Nanobody mutations against 8-oxoguanine DNA glycosylase/AP lyase

The target, 8-oxoguanine DNA glycosylase/AP lyase: MLNELKRLHAEIAPRIESRLGEFRAVWESGTDESVFRELVFCLFTPQSKAKSCWAAVERICDCDSLINGSAVEITRELKGVRFHHTKAARVVEARKYINGFKARLAGFSSPEEAREWLVRNINGMSYKEASHFLRNIGMGRELAILDRHILRNLARLGVIPEVPKSLSPKKYLEIEARMIVFSEKIGIPMDHLDMLLWYREAGEIFK

The starting nanobody, numbered sequentially along its chain: DVQLVESGGGLVQPGGSLRLSCAASESNFNFPLRAWYRQGPGEQRELVAVIFKVGVSAYADSVKGRFTISRDNAKNMVYLLMSNLRPEDTAVYYCNRRRYDPWGQGTQVTVSS

Modelled complex:
């Protein structure tokens, strides 16, 4: 398993770096709204397919509902996204942070502190969603995105003994720390490792 | 402008113990993740241990069960307690925030009979 993982990484590392560069460009050339769209995407992803969630973000933006739509108007655009009433309300609530969002995120001394703020202040964000968001804007280089697929692979690799039934904040950080040590041991960076494990499952690199 | 200063190294016999310390030059800078690395003669720098602000830690396999990383958040200090030292643990030890930090001078640990 480990040798196969290293061989696959060598094969697709240029594609991973290209995709990570696109995430960094969201931050470097984007606006507060561009960054906020990535936050909204991650608010939609719990128990929903990533491609469906991104399509929903695009529809909300196309009809000018991201900034100006009511929760009802946003709900209409969430076809294919589970818990759409709750998620729509969360988008409307999160808008209070859109103005000056990049400046706020840049003000944290580390991505880990940005993650703590997101979890505390954005309804619907756990460590997983916040880590995913930060990766999608080029600030997640060292963060683990511990969805069920990643957790299963960490267990298969012996990084953790088993997939936990639930993730408390403490448990999340315990697993992240183990993943950091593993990443250093095998010479595959944390953000590459996340995308590599997903590529092996899905055959593509998405978001 | 935060400078991390390692101390506590020295010469010790195999099986001995040392405690390394890492002090920050600016006490109000708070890092959620701290780490110890080491670099042996002719070797690349390797991660030894990490610790989060909340005390959660993890270790490289080569030191697990022998080394303990800890931190005092009020003093902005990080420690590495090294027990049952082996000649292979001979290295310059560095503390770091893991990312973006310049390396300090480190502290030399020499394990020799």
């Amino acid at each position: 398993m480990l040798n196969e993982l290293k061989r696959l990484h060598a094969e697709i590392a240029p594609r991973i770096e290209s995709r990570l560069g696109e995430f960094r460009a969201v931050w470097e050339s984007g606006t507060d709204e561009s960054v906020f769209r990535e936050l909204v995407f991650c608010l939609f992803t719990p128990q929903s397919k990533a491609k469906s969630c991104w399509a929903a973000v695009e529809r909300i933006c196309d009809c000018d509902s991201l900034i100006n739509g009511s929760a009802v108007e946003i709900t209409r655009e969430l076809k294919g996204v589970r818990f759409h009433h709750t998620k729509a309300a969360r988008v409307v609530e999160a808008r209070k942070y859109i103005n000056g969002f990049k400046a706020r995120l840049a003000g944290f001394s580390s991505p880990e502190e940005a993650r703590e703020w997101l979890v505390r202040n954005i309804n619907g964000m756990s460590y997983k969603e916040a880590s995913h968001f930060l990766r999608n804007i080029g600030m997640g280089r060292e963060l683990a995105i511990l969805d069920r697929h990643i957790l299963r692979n960490l267990a298969r690799l012996g990084v953790i003994p088993e997939v936990p039934k639930s993730l408390s904040p403490k448990k999340y950080l315990e697993i992240e720390a183990r993943m950091i040590v593993f990443s250093e041991k095998i010479g595959i960076p944390m953000d590459h490792l996340d995308m590599l494990l997903w590529y092996r499952e899905a055959g593509e690199i998405f978001k | 402008d935060v400078q991390l200063v390692e101390s506590g190294g020295g010469l010790v016999q195999p099986g001995g113990s040392l405690r390394l310390s890492c002090a920050a030059s600016e006490s109000n800078f708070n890092f959620p993740l701290r780490a110890w690395y080491r670099q042996g003669p002719g070797e690349q720098r390797e991660l030894v241990a990490v610790i989060f602000k909340v005390g959660v830690s993890a270790y490289a396999d080569s030191v697990k069960g022998r080394f303990t990383i800890s931190r005092d958040n009020a003093k902005n200090m990080v420690y590495l307690l090294m027990s049952n030292l082996r000649p292979e643990d001979t290295a310059v030890y560095y503390c770091n925030r893991r990312r973006y930090d310049p390396w300090g001078q480190g502290t030399q640990v020499t394990v020799s009979s």

All structures and changes in binding described here were computed, not measured.

Mutant 1. F52→Y, in CDR2, increased predicted affinity. The phenylalanine had rested against L173, E176 and A177 on a target helix. Tyrosine kept that packing and added a hydrogen bond to E176. Its hydroxyl lets an aromatic ring engage a neighboring carboxylate, which plausibly helped in this setting. The mutant became the current lead.

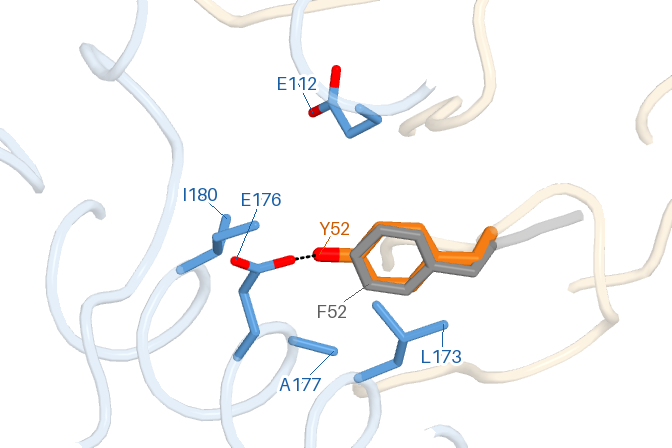
F52→Y near target L173, E176 and A177, with the old side chain in gray, the new one in orange and target residues in blue. Only one of the repeated predictions is pictured each time, with dashes for its possible hydrogen bonds; a bond that most other predictions lack is treated as absent in the text.

Mutant 2. With Y59→K, in CDR2, predicted affinity was essentially unchanged. Both side chains only grazed target V181, so exchanging a ring for a positive charge probably had little interface to act on. The current lead kept Y59.

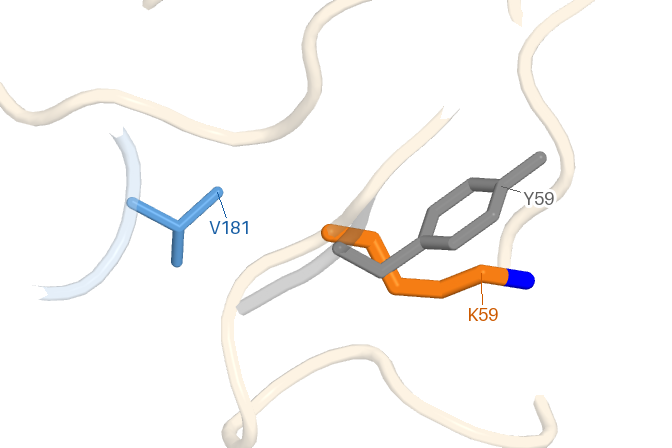
Y59→K beside target V181.

Mutant 3. Predicted affinity decreased with V56→L, also in CDR2. Valine had packed against target L173 and E174, and leucine reached K170 as well. The contacts alone do not explain the drop, though a longer side chain may fit less comfortably against the helix than a compact, beta-branched one. V56 stayed.

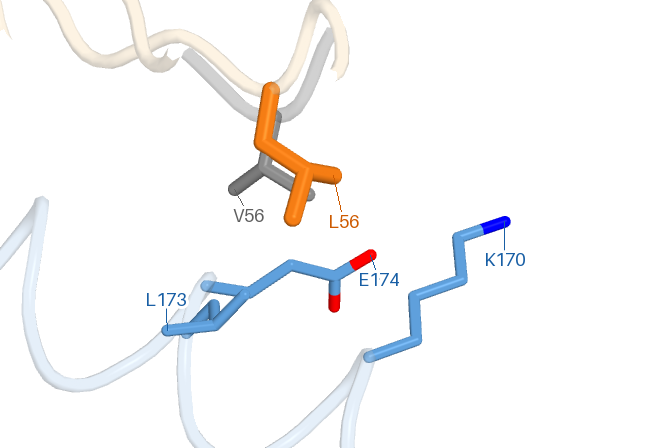
V56→L with target K170, L173 and E174.

Mutant 4. Y100→E, in CDR3, made no appreciable difference to predicted affinity. Tyrosine had lain against the target loop residues R141 and E142. Glutamate only brushed R141 and formed no salt bridge with it, while binder R99 lost its packing against target E184. Those contacts were apparently dispensable here, and the mutation was not carried forward.

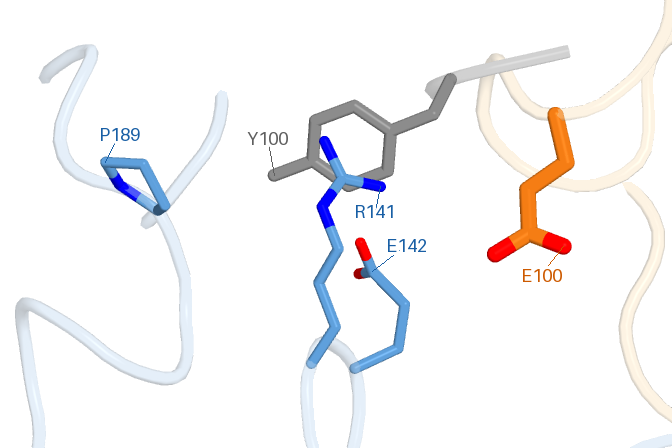
Y100→E near target R141, E142 and P189.

Mutant 5. A58→V, in CDR2, lowered predicted affinity. Alanine had sat against target A177. Valine extended to R178 and V181 too, but binder V56 lost contact with target L173. The extra bulk probably disturbed the close fit of CDR2 along the helix, so the current lead retained alanine.

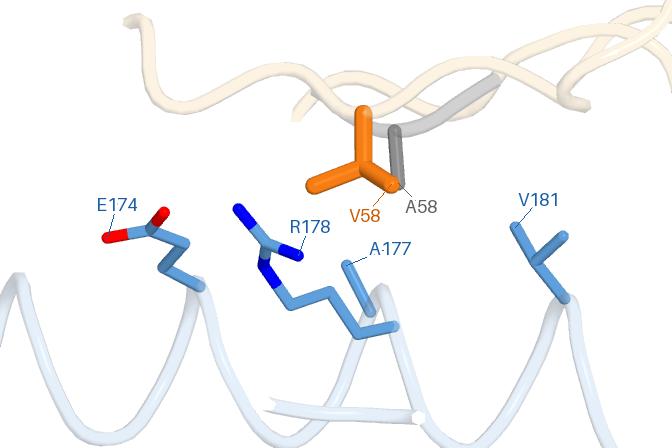
A58→V among target E174, A177, R178 and V181.

Mutant 6. A58→M brought a large decrease in predicted affinity. Like valine, methionine reached beyond target A177 to R178 and V181, and this time binder V50 lost its hold on A177. The larger replacement cost more, which suggests that position 58 had little spare room and that touching more of the target could not make up for crowding. It was discarded.

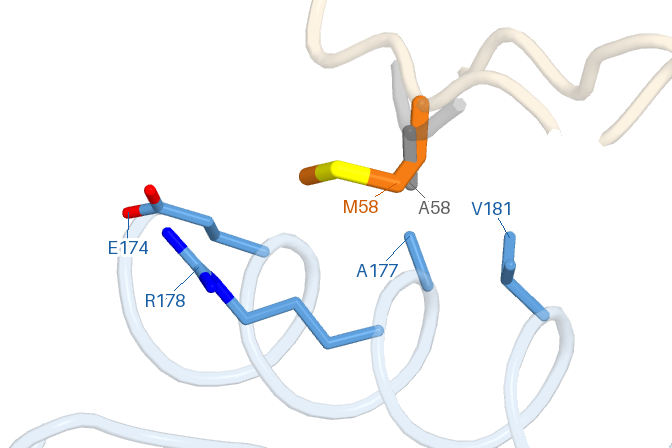
A58→M among target E174, A177, R178 and V181.

Mutant 7. Predicted affinity held steady with Y100→L. Leucine made no lasting target contact in place of the tyrosine's packing on R141 and E142, and binder R99 came off target E184. Meanwhile, binder R98 gained packing against target I180 and a salt bridge to E184, so a rearrangement of CDR3 may have offset the losses. The current lead stood.

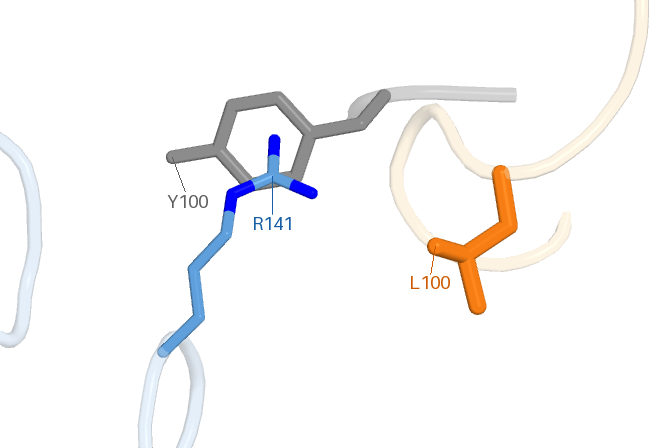
Y100→L near target R141, with the old binder superimposed on the new pose.

Mutant 8. V50→W, in CDR2, sharply decreased predicted affinity. Valine had packed against target A177, whereas tryptophan lay against I180 instead. Over in CDR1, binder P32 also lost contact with target E112. The indole was probably too large for the space facing A177 and shifted how the nanobody sat. V50 was kept.

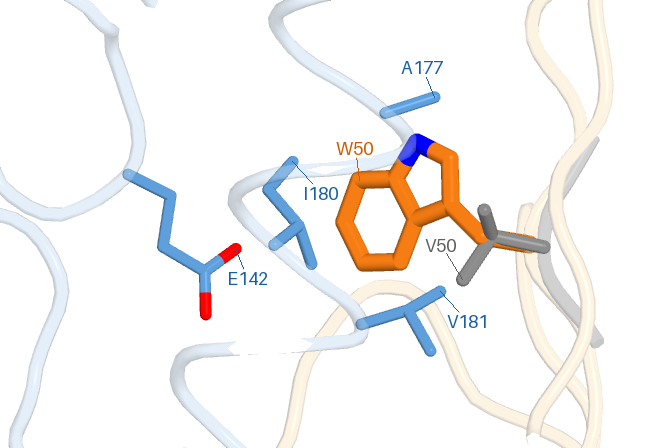
V50→W with target E142, A177, I180 and V181.

Mutant 9. For V56→M, predicted affinity fell steeply. Methionine added target K170 to the valine's contacts with L173 and E174, just as leucine had, so the contacts do not account for the size of the loss. Both results fit a preference for a short side chain, with long, flexible methionine perhaps the harder to accommodate. The mutation was dropped.

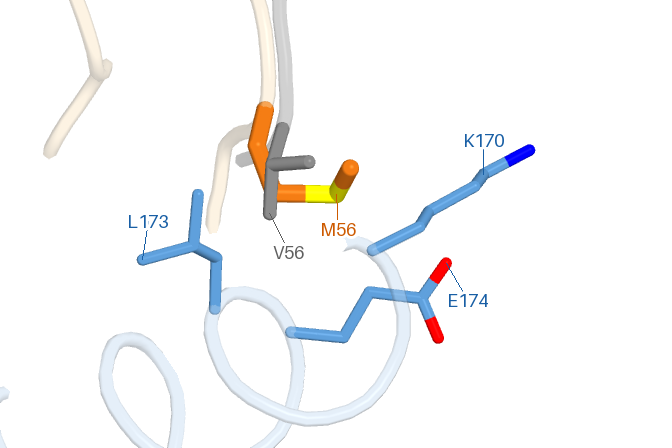
V56→M with target K170, L173 and E174.

Mutant 10. P32→I, in CDR1, raised predicted affinity. Proline had packed only against target E112. Isoleucine spread across E112, E113 and E116 and made a backbone hydrogen bond to E113. Binder L33 also gained contact with E112, and binder R97 gained packing on target S110 and a salt bridge to E112, although R99 lost its packing on target E184. A nonpolar side chain can lie on the methylene groups of glutamates, and removing proline frees the backbone, so the loop probably settled more closely against this helix. This became the current lead, carrying both I32 and Y52.

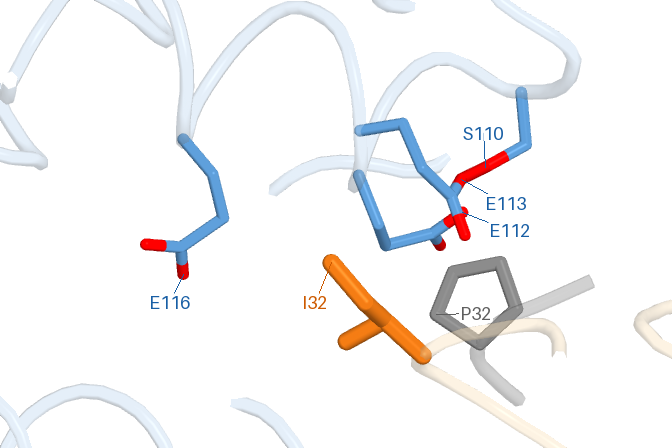
P32→I with target S110, E112, E113 and E116.

Mutant 11. I32→R caused a large drop in predicted affinity. Arginine might seem a natural partner for target E112, E113 and E116, but it held no steady contact, and the isoleucine's packing and backbone hydrogen bond disappeared. Binder L33 and R97 lost their contacts with this patch too, while binder A58 picked up target R178. Nonpolar packing appeared to matter more here than opposite charge, and I32 remained.

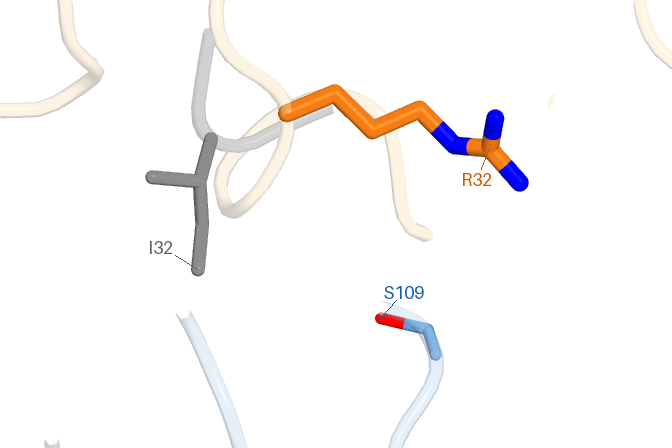
I32→R near target S109, with the old binder superimposed on the new pose.

Mutant 12. N30→Y, in CDR1, left predicted affinity about where it was. Asparagine had skimmed target E113, and tyrosine skimmed both S109 and E113. The position seemed too peripheral for a ring to find useful packing, and N30 stayed.

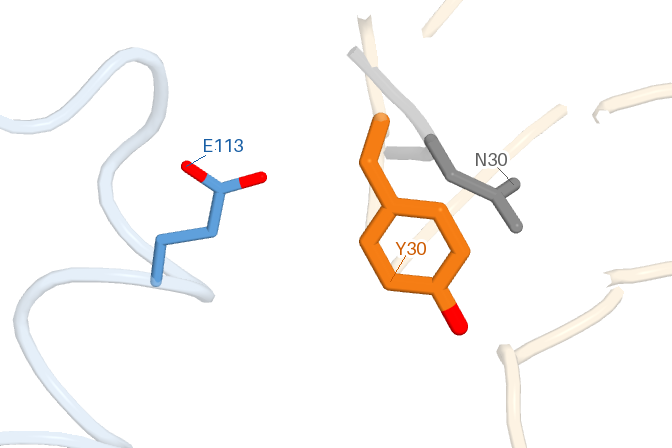
N30→Y beside target E113.

Mutant 13. Y100→H was neutral for predicted affinity. The smaller ring kept the tyrosine's packing against target R141 but gave up E142, while binder Y52 gained packing against target E176. Position 100 again appeared tolerant of different chemistry. The current lead was not replaced.

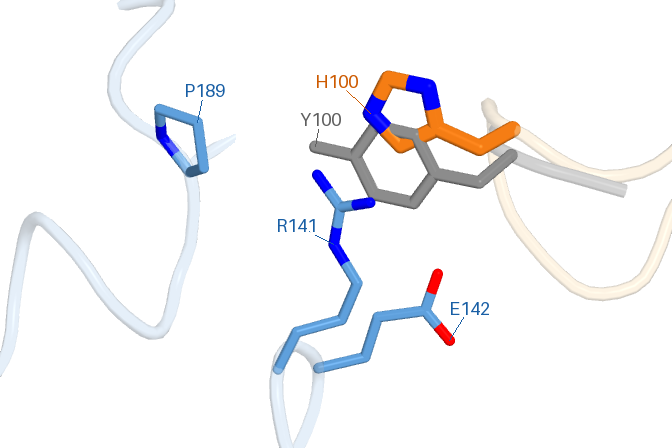
Y100→H near target R141, E142 and P189.

Mutant 14. Predicted affinity barely moved with I32→L. Leucine covered the same target residues, E112, E113 and E116, without the backbone hydrogen bond to E113. That points to aliphatic packing, more than this particular bond, as the likely benefit at position 32. Isoleucine was retained.

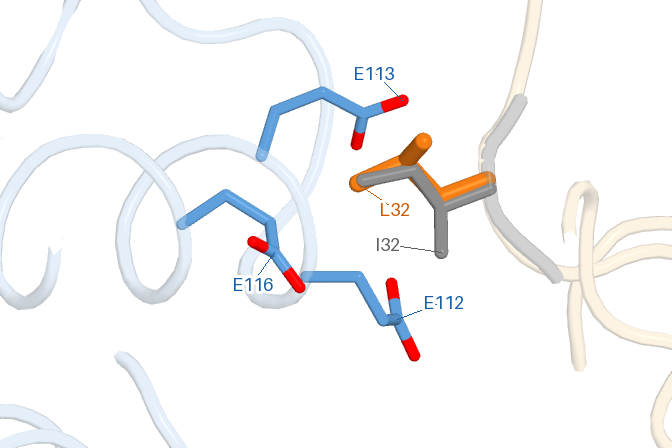
I32→L against target E112, E113 and E116.

Mutant 15. Y52→F, reversing the first mutation, gave about the same predicted affinity as the current lead. Phenylalanine still packed against target L173 and A177, and it rested on E176 instead of hydrogen bonding to it. Binder I32 lost its backbone hydrogen bond to target E113, while binder A58 and R99 gained packing on target R178 and E184, respectively. The hydroxyl's earlier advantage therefore seemed to depend on the rest of the interface, and it was not evident with I32 present. Y52 stayed.

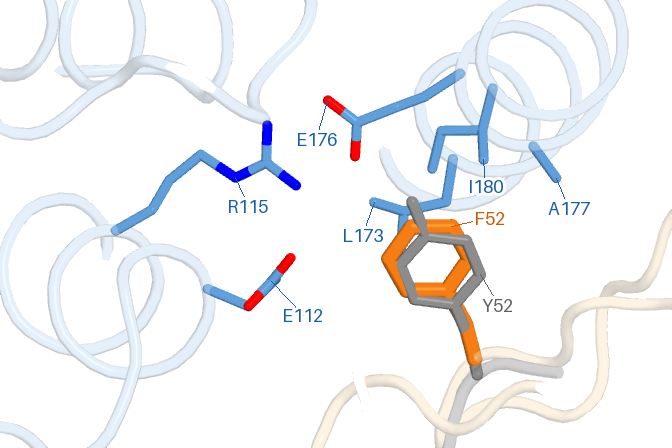
Y52→F near target L173, E176, A177 and I180.

Mutant 16. Y100→A decreased predicted affinity. Alanine made no steady contact with target R141 or E142, but neither had leucine, which was tolerated in the previous lead. The difference may lie in the losses elsewhere: binder I32's backbone hydrogen bond to target E113, framework Y37's packing on target E184, and binder R97's salt bridge to target E112. Some bulk at position 100 may help hold CDR3 and its neighbors in place, and tyrosine was kept.

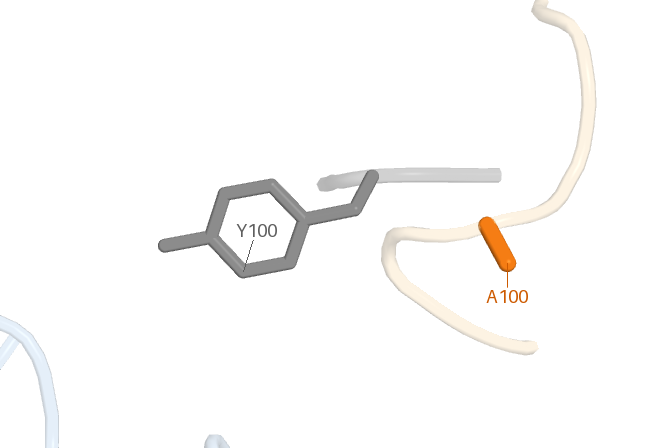
Y100→A, with the old binder superimposed on the new pose and no target residue close enough to draw.

Mutant 17. After F31→W, in CDR1, predicted affinity was much the same. Phenylalanine had lightly touched target S109 and E113, and tryptophan added only a glancing contact with S110. Binder R99 regained packing on target E184, and binder D101 no longer sat close to the like charge of target E142. None of this gave a net benefit, so F31 remained.

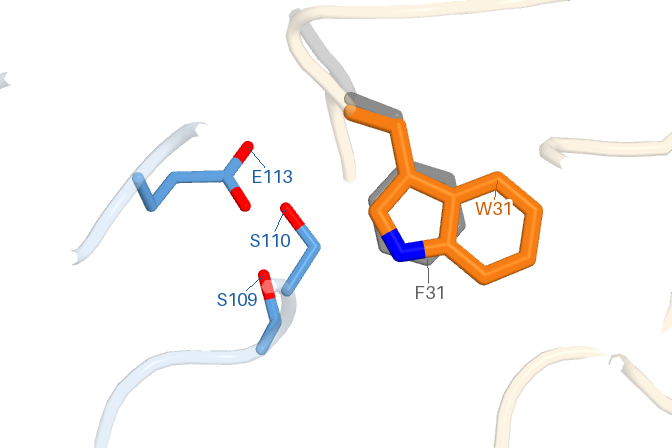
F31→W near target S109, S110 and E113.

Mutant 18. V56→T produced no clear change in predicted affinity. Valine in the current lead packed against target K170, L173 and E174. Threonine kept L173 and E174, and binder R99 gained packing on target E184. Threonine is polar but shaped much like valine, so its tolerance, set against the losses with leucine and methionine, suggests that size and shape mattered more than hydrophobicity. The current lead kept valine.

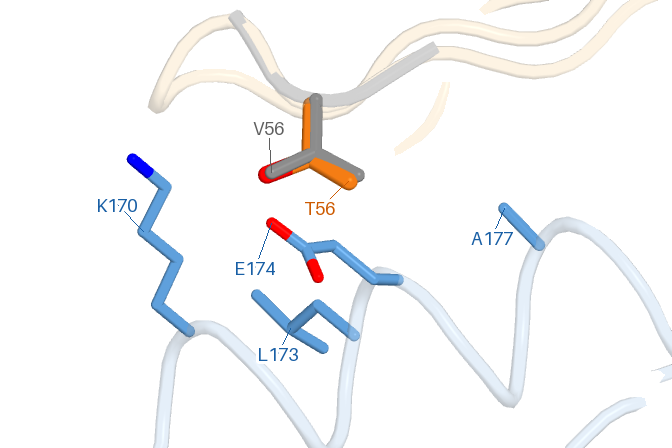
V56→T with target K170, L173, E174 and A177.

The best design overall was mutant 10, combining F52→Y and P32→I. Its predicted affinity was much higher than that of the starting nanobody, and its interface was modelled with confidence.

Its sequence: DVQLVESGGGLVQPGGSLRLSCAASESNFNFILRAWYRQGPGEQRELVAVIYKVGVSAYADSVKGRFTISRDNAKNMVYLLMSNLRPEDTAVYYCNRRRYDPWGQGTQVTVSS

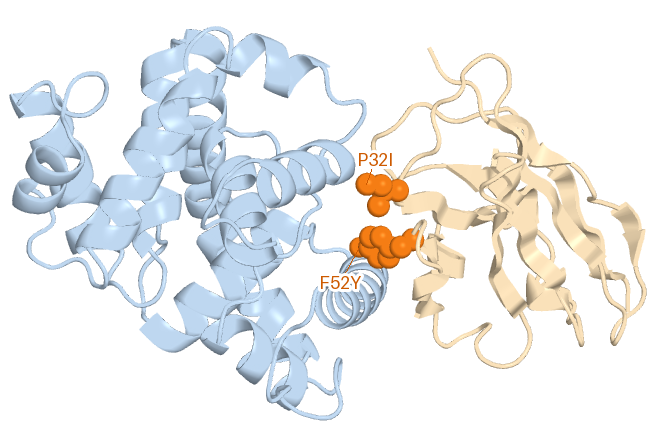
The final complex, with the target in pale blue, the binder in pale orange and the side chains that differ from the start as orange spheres.

For this target, the predictions favor a close fit along the helix running from K170 to K185. On the binder, that means valine at 50 and alanine at 58 facing target A177, and a short, branched valine or threonine at 56 against L173 and E174. Position 52 suits an aromatic ring over target L173 and A177, with tyrosine ahead of phenylalanine initially and level with it later. At the acidic patch of target E112, E113 and E116, the predictions favor isoleucine or leucine at binder position 32.

Other parts of the modelled interface were never mutated, so their individual value is untested. Framework L47 packed against target I180, V181 and E184, Y37 hydrogen bonded to E184, and D61 paired with K185. In CDR3, R97 formed salt bridges to target E112 and E142, and R98 and R99 to E184. Binder positions 30, 31 and 59 appeared peripheral, while position 100 accepted tyrosine, histidine, leucine or glutamate.

The predictions argue against larger side chains at binder positions 50, 56 and 58, even when they reach more of the target. They also disfavor trimming position 100 to alanine, and putting proline or arginine at 32, however inviting the nearby glutamates make a positive charge look.